# Redesigning an antibody Fv against cold-shock protein

The target was cold-shock protein: MANGSVDFFNDTGGYGFISTEDADEDVFFHMEDIGGADLVEGTDIEFDIEQAPKGPRATNIVRA

The starting Fv, with heavy (HC) and light (LC) chains each numbered sequentially: VH: EVKLEESGGGLVQPGGSMKLSCAASGFPFRKNRQDWVRQSPEKGLEWVAEIMYKRRGYATNYAESVKGRFTISRDDSRSVVYLQMNNLKPEDTGIYYCTGVEQQYWGQGTTLTVSS VL: DIVLTQSPASLAVSLGQRATISCRASESLKLGNIIFLNWFQQKAGQPPKFLIYAASKRGSGVPARFSGSGSGTDFSLIIHPVEEDDTAVYFCQQTVSDEETFGGGTKLEIK

Co-folded model of the target and the binder:
Amino acid sequence: MANGSVDFFNDTGGYGFISTEDADEDVFFHMEDIGGADLVEGTDIEFDIEQAPKGPRATNIVRA
Amino acid sequence: EVKLEESGGGLVQPGGSMKLSCAASGFPFRKNRQDWVRQSPEKGLEWVAEIMYKRRGYATNYAESVKGRFTISRDDSRSVVYLQMNNLKPEDTGIYYCTGVEQQYWGQGTTLTVSS
Amino acid sequence: DIVLTQSPASLAVSLGQRATISCRASESLKLGNIIFLNWFQQKAGQPPKFLIYAASKRGSGVPARFSGSGSGTDFSLIIHPVEEDDTAVYFCQQTVSDEETFGGGTKLEIK
């Protein structure tokens, strides 16, 4: 499990980016992977990083 | 609101050149990969090219069918992505879409017709 | 390239019934814990619209009557109950490889 914070979140578009020291770049996520809509920019979270062909993806996102 | 507006399509003869533009707004352009996808009745949807963001060195990839003829580029200060298309062939005919945010958003497309 | 084969090429379904659209991949679309199979809906005169990602997860604002299933190489898009607004062509797409590919499309008509 990695740690980080929500850097950007578009509630209408259902996606965002995570800032973390556990990756070399911000990590993309879909809102469906967080189980709800209660994230705002700056929220501390724990998540798994999946290496994907077009960049890292976050899954299993929970509030820290 | 996310907006992607393609322009620059038209009629061109085989062997000619054309440059497409896509003006983007409403999302963090600098964090996102940008793609071009085209559509024709004969071949359906075909991914054409991608360009990564600055952290990934603006790396590019191309479909084999366009490699060496097409060049994708971007201007982060203007939030515009381009597709330079050279040595055009009739099979390049189609509607060209610009996409953003992991292809969640598509523009309305611009039509390229390559015909004698 | 990874080839995506959709079937049927077209189908007509009565209002309120179930539509099932198949997409078969020439190789696995799974990398790690993520399946890189998306579905798009395209209505006449419009660009494709993002519908399903990771084989089974709905995009933002997509009605619950759209669902996806499958893993590995065999995938389905299920629409139940079918509504008049669902008349469209549906495409699957893989993004597991650098050269992304789309299926040939399946045209859905409402009887």

All structures and binding outcomes here were predicted computationally rather than measured.

## Design 1

HC K31G+R33L came with LC D98K. HC K31 had formed salt bridges with target D7 and D26 and lain against F17. HC R33 had pressed against the like-charged target K54, to which LC D98 made a backbone hydrogen bond.

The predicted effect on binding was severely detrimental, and the starting Fv remained the parent sequence. No reliable pose emerged, so blaming the lost salt bridges would be conjecture.

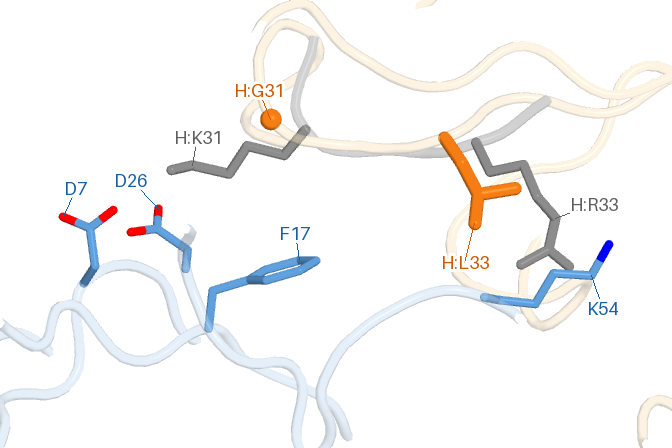
HC K31G+R33L near target D7, F17, D26 and K54, with old side chains gray, new ones orange and target residues blue. The close-ups each come from a single predicted structure, whose polar contacts are dashed; the discussion ignores those that don't recur across predictions.

## Design 2

HC Q104M+Y105S was combined with LC N33S. Both HC residues had grazed target G13 and Y15, the glutamine also brushing F28 and H30. LC N33 had packed against and hydrogen-bonded to target E50.

After these replacements, the binder was predicted to hold on more tightly, and it became the parent sequence. HC M104 settled against target Y15 and H30, HC S105 made no lasting contact, and LC S33 kept the hydrogen bond. Methionine suits aromatic surfaces and may explain the gain, though it was not tested alone.

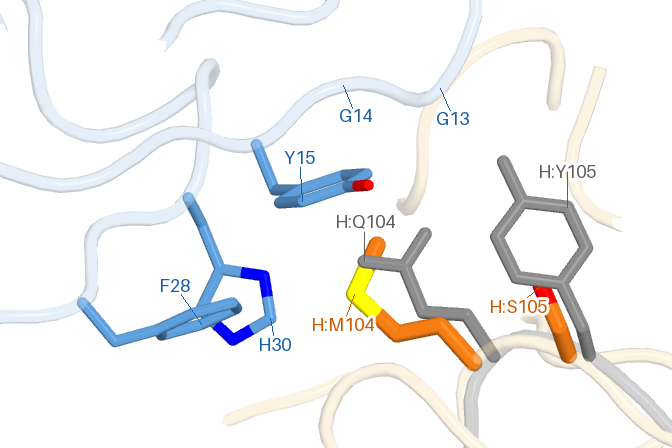
HC Q104M+Y105S near target G13, Y15, F28 and H30.

## Design 3

HC Y53R+R56L changed the tyrosine that packed against and hydrogen-bonded to target E25, and the arginine salt-bridged to it.

Predicted binding trailed far behind that of the parent sequence. Both new residues only skimmed target E25, and HC M52 left target K54. Apparently, moving the arginine along the loop did not preserve the grip on this carboxylate.

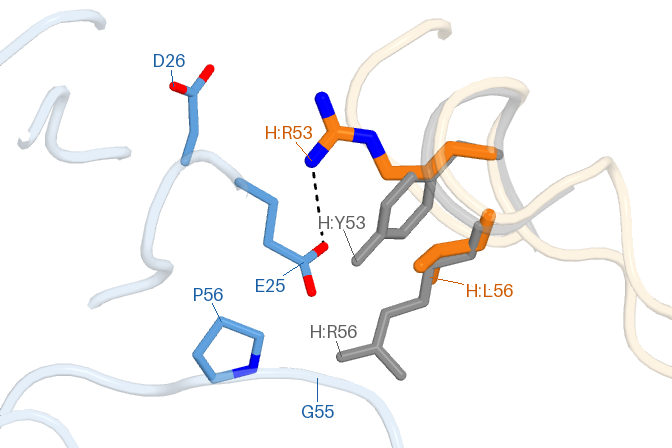
HC Y53R+R56L near target E25 and D26.

## Design 4

HC R55L+E102K accompanied LC S60N. HC R55 and LC S60 had hydrogen-bonded to the target backbone at D24 and T12, respectively. HC E102 had touched target F28 and paired with R57.

The computed result was a large loss relative to the parent sequence, with no dependable pose. A lysine near target K54 and R57 might be repelled, but no contacts were available to support that.

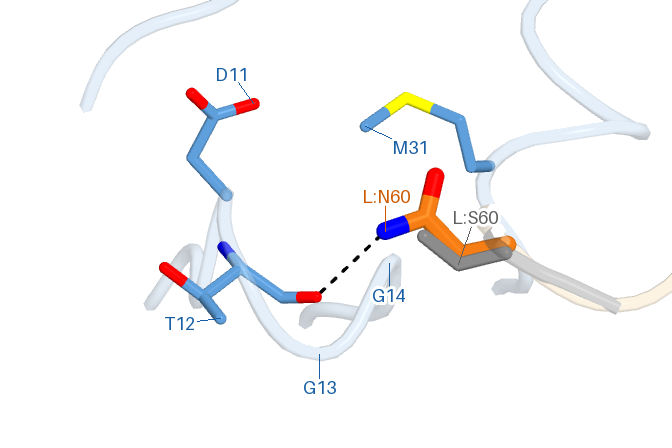
LC S60N near target D11, T12 and G13.

## Design 5

HC K31I+R56S replaced the lysine paired with target D7 and D26 and the arginine paired with target E25.

This greatly weakened predicted affinity compared with the parent sequence. The binder could not be placed with confidence, plausibly because it had lost positive charges complementing this acidic surface.

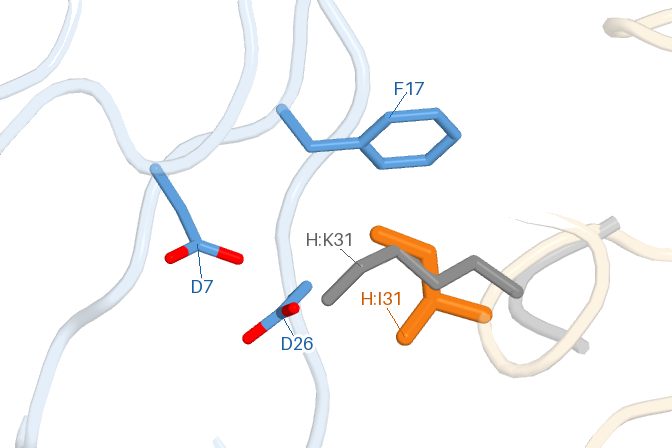
HC K31I near target D7, F17 and D26.

## Design 6

HC F27M+V101N altered the surroundings of target Y15, which the phenylalanine had brushed and the valine had packed against.

The modelled effect on binding was detrimental relative to the parent sequence. HC M27 had no stable contact, while HC N101 kept the packing and added a hydrogen bond to target Y15. That bond may not have repaid the cost of stripping water from an amide.

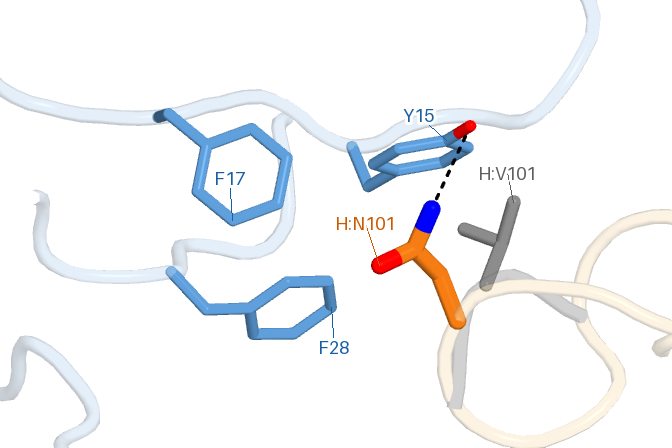
HC V101N near target Y15, F17 and F28.

## Design 7

HC E50F+R55Y exchanged charged residues for aromatic ones. HC E50 had salt-bridged to target K54, and HC R55 had lain along target D24 and E25, bonding to the former's backbone.

Afterward, the binder was expected to hold on far more loosely than the parent sequence. No trustworthy pose resulted; presumably the rings could not substitute for the complementary charges.

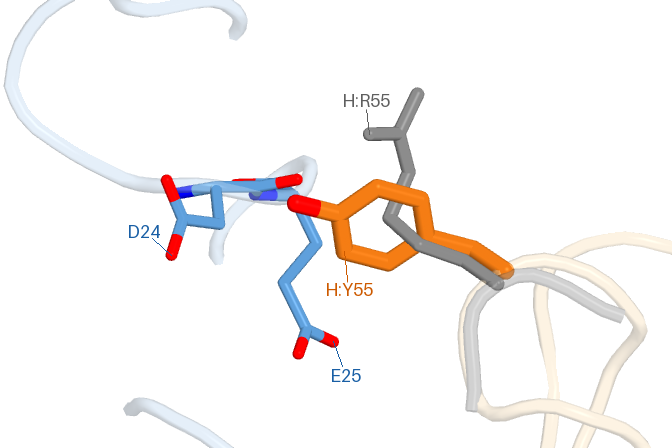
HC R55Y, superimposed on the parent sequence's pose, near target D24 and E25.

## Design 8

HC Y53F+R56Y came with LC T95S. Both HC residues had held target E25, while LC T95 had scarcely reached target P53.

Computed binding fell far short of that of the parent sequence. HC Y56 packed against and hydrogen-bonded to target E25, but HC F53 disengaged and LC S95 stayed marginal. Losing both the original hydroxyl and the charge beside that carboxylate probably outweighed new packing elsewhere.

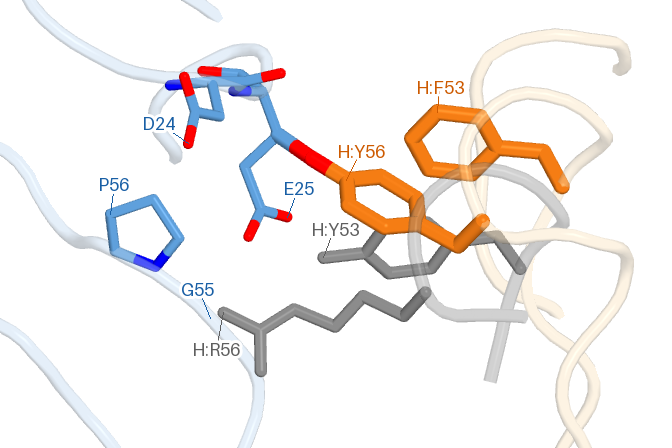
HC Y53F+R56Y near target D24 and E25.

## Design 9

LC Y53R+D98E replaced a framework tyrosine that touched target H30 and E32 and hydrogen-bonded to D33, and the aspartate whose backbone bonded to target K54.

The prediction was a loss of binding relative to the parent sequence. Yet LC R53 gained salt bridges to target E32 and D33 and a hydrogen bond to H30, and LC E98 kept the backbone bond. The contacts did not explain this result.

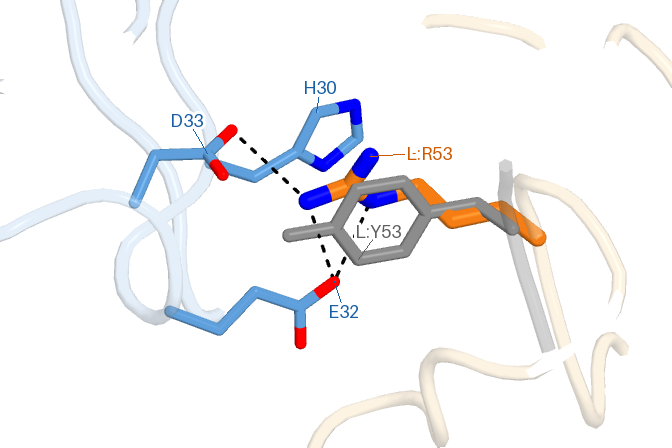
LC Y53R near target H30, E32 and D33.

## Design 10

HC P28Y was paired with LC F36Y. The proline had rested on target F8 and F17, the phenylalanine on target A52 and P53.

The pair weakened predicted affinity against that of the parent sequence. LC Y36 retained its partners, whereas HC Y28 reached only target F8. The compact proline may fit this aromatic patch better, although the added LC hydroxyl could also have carried a cost.

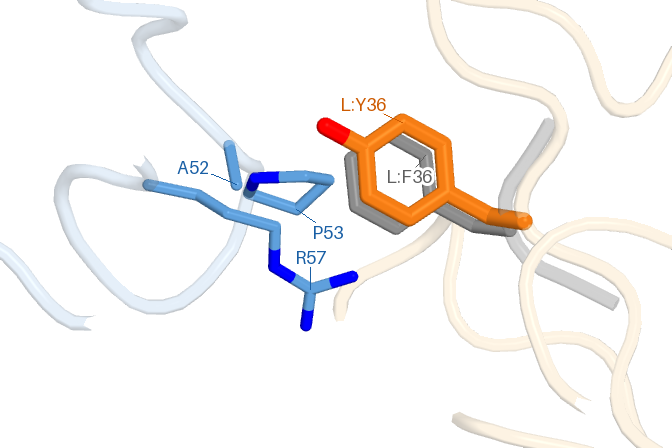
LC F36Y near target A52, P53 and R57.

## Design 11

HC N32L was combined with LC R58L. The asparagine had packed against target F17, while the arginine had only grazed target E32.

The predicted effect on binding was favorable, making this the new parent sequence. HC L32 spanned target F17 and F28, HC P28 gained target Y15, and LC L58 remained peripheral. Better hydrophobic coverage of the rings seemed the likeliest cause, though neither replacement was isolated.

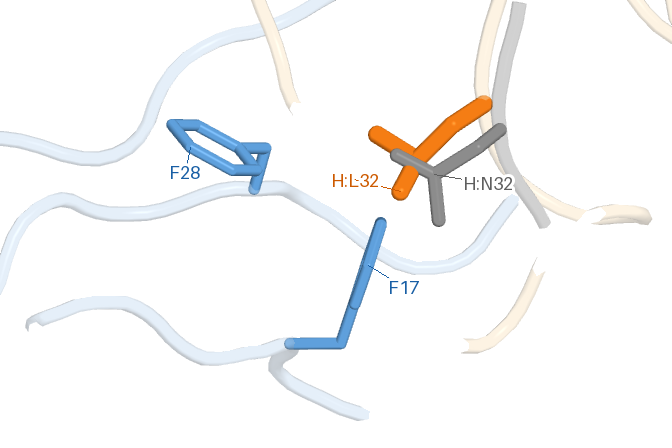
HC N32L near target F17 and F28.

## Design 12

LC F36M+Y53F changed the ring lying on target A52 and P53 and the tyrosine hydrogen-bonded to target D33.

The binder was then predicted to hold on more loosely than the parent sequence. LC M36 merely brushed target A52, and LC F53 kept target H30 and E32 but lost the hydrogen bond. Either the missing flat surface or the missing hydroxyl could have been responsible.

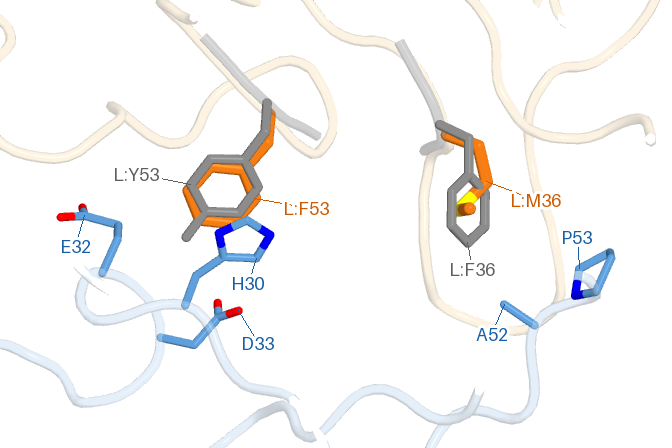
LC F36M+Y53F near target H30, E32, D33, A52 and P53.

## Design 13

HC R33A+E102M replaced the arginine crowding the like-charged target K54, and the glutamate that touched target F28 and salt-bridged to R57.

Predicted binding surpassed that of the parent sequence, and both replacements were carried forward. HC A33 touched target K54, and HC M102 packed against target F28 and K54. That lysine also gained a salt bridge with HC D35, while HC R56 bonded to target Q51. Relieved repulsion and nonpolar packing probably outweighed the sacrificed salt bridge.

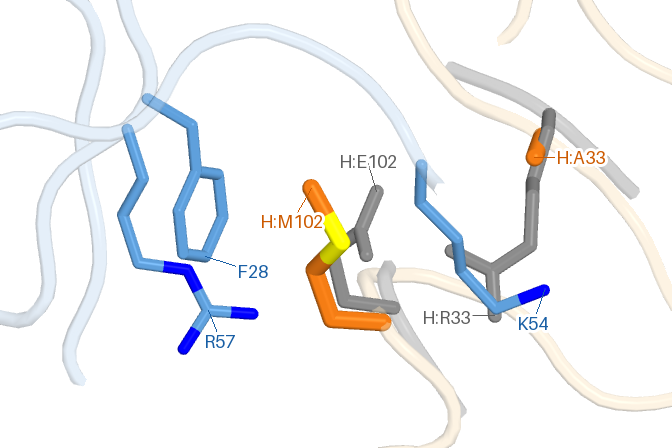
HC R33A+E102M near target F28, K54 and R57.

## Design 14

HC Y53H+R56V accompanied LC S33R. Both HC residues had engaged target E25, the arginine also reaching Q51. LC S33 had hydrogen-bonded to target E50.

The modelled result was a large loss of binding relative to the parent sequence. HC H53 still hydrogen-bonded to target E25, but HC V56 hardly reached it. New salt bridges from LC R33 to target D48 and E50 apparently could not compensate.

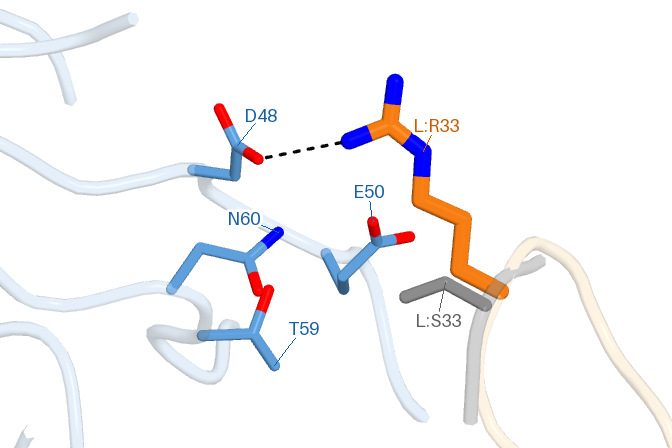
LC S33R near target D48, E50 and T59.

## Design 15

HC Y53R came with LC K57Y. The tyrosine had packed against and hydrogen-bonded to target E25, and the lysine had paired with target D33.

Predicted affinity dropped sharply from that of the parent sequence. HC R53 salt-bridged to target E25, while LC Y57 traded the salt bridge for packing on target E32. HC R56 lost target Q51 and HC Q103 lost target K54, suggesting disruption of neighboring contacts.

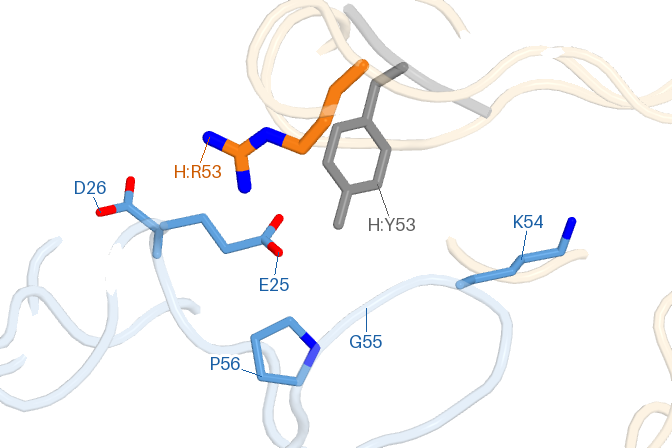
HC Y53R near target E25, D26 and K54.

## Design 16

HC P28R was paired with LC K57I. The proline had covered target F8, Y15 and F17, and the lysine had salt-bridged to target D33.

The computed effect on binding was strongly detrimental relative to the parent sequence. HC R28 stayed in contact with those aromatic residues and paired with target D7. LC I57, however, touched only target E32, and LC S60 lost its hydrogen bonds to the target backbone at D11 and T12. These LC losses may have dominated.

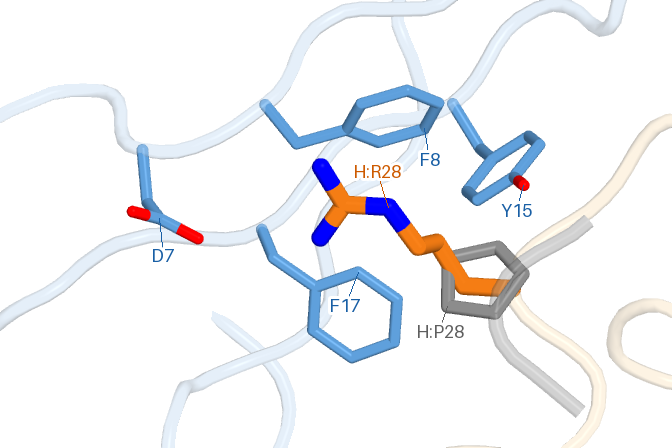
HC P28R near target D7, F8, Y15 and F17.

## Design 17

HC Y53R was combined with LC L58F. The tyrosine had held target E25, while the leucine had only skimmed target E32.

The binder was predicted to hold on much more loosely than the parent sequence. LC F58 stayed peripheral, and HC R53 salt-bridged to target E25, but HC R56 again lost target Q51 and HC Q103 lost target K54. The recurrence suggested that tyrosine's shape mattered more here than an extra charge.

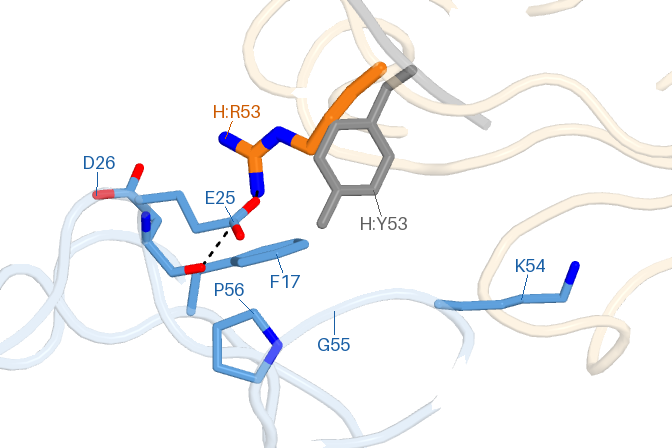
HC Y53R near target F17, E25, D26 and K54.

## The final sequence and what the target wants

Design 13 was the best overall, with far stronger predicted binding than the starting Fv. It carried HC N32L+R33A+E102M+Q104M+Y105S and LC N33S+R58L.

Its sequence was: VH: EVKLEESGGGLVQPGGSMKLSCAASGFPFRKLAQDWVRQSPEKGLEWVAEIMYKRRGYATNYAESVKGRFTISRDDSRSVVYLQMNNLKPEDTGIYYCTGVMQMSWGQGTTLTVSS VL: DIVLTQSPASLAVSLGQRATISCRASESLKLGSIIFLNWFQQKAGQPPKFLIYAASKLGSGVPARFSGSGSGTDFSLIIHPVEEDDTAVYFCQQTVSDEETFGGGTKLEIK

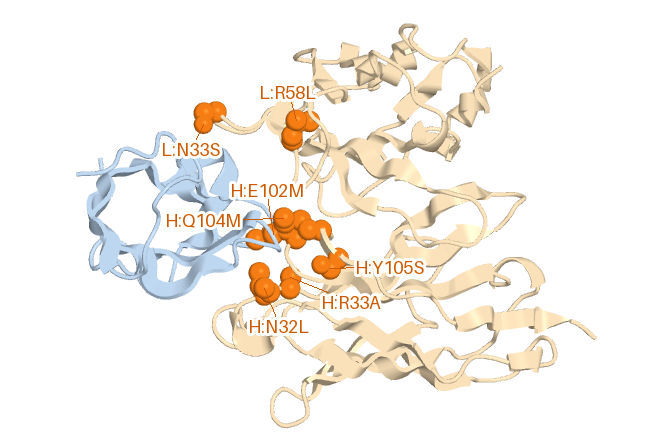
The final complex, with the target pale blue, the binder pale orange and side chains differing from the start as orange spheres.

Because replacements always came in groups, the preferences at single positions are inferences. Over target F8, Y15, F17, F28 and H30, the predictions favored nonpolar side chains: HC P28, L32, V101, M102 and M104. They also favored keeping LC F36 against target A52 and P53.

At the target's acidic residues, they favored the existing polar partners: HC K31 for target D7 and D26; HC Y53, R55 and R56 for target D24 and E25; and LC Y53 and K57 for target D33. A small hydrogen-bonding residue, LC S33, sufficed at target E50. Target K54 was best accommodated by the acidic HC D35, HC E50 and LC E100, with a small, neutral HC A33 alongside.

The predictions argued against placing positive charge near target K54, stripping the basic residues that face the acidic patches, or replacing HC Y53. A new salt bridge or hydrogen bond was no guarantee of improvement, whereas every predicted gain included a leucine or methionine newly placed against the target's aromatic rings.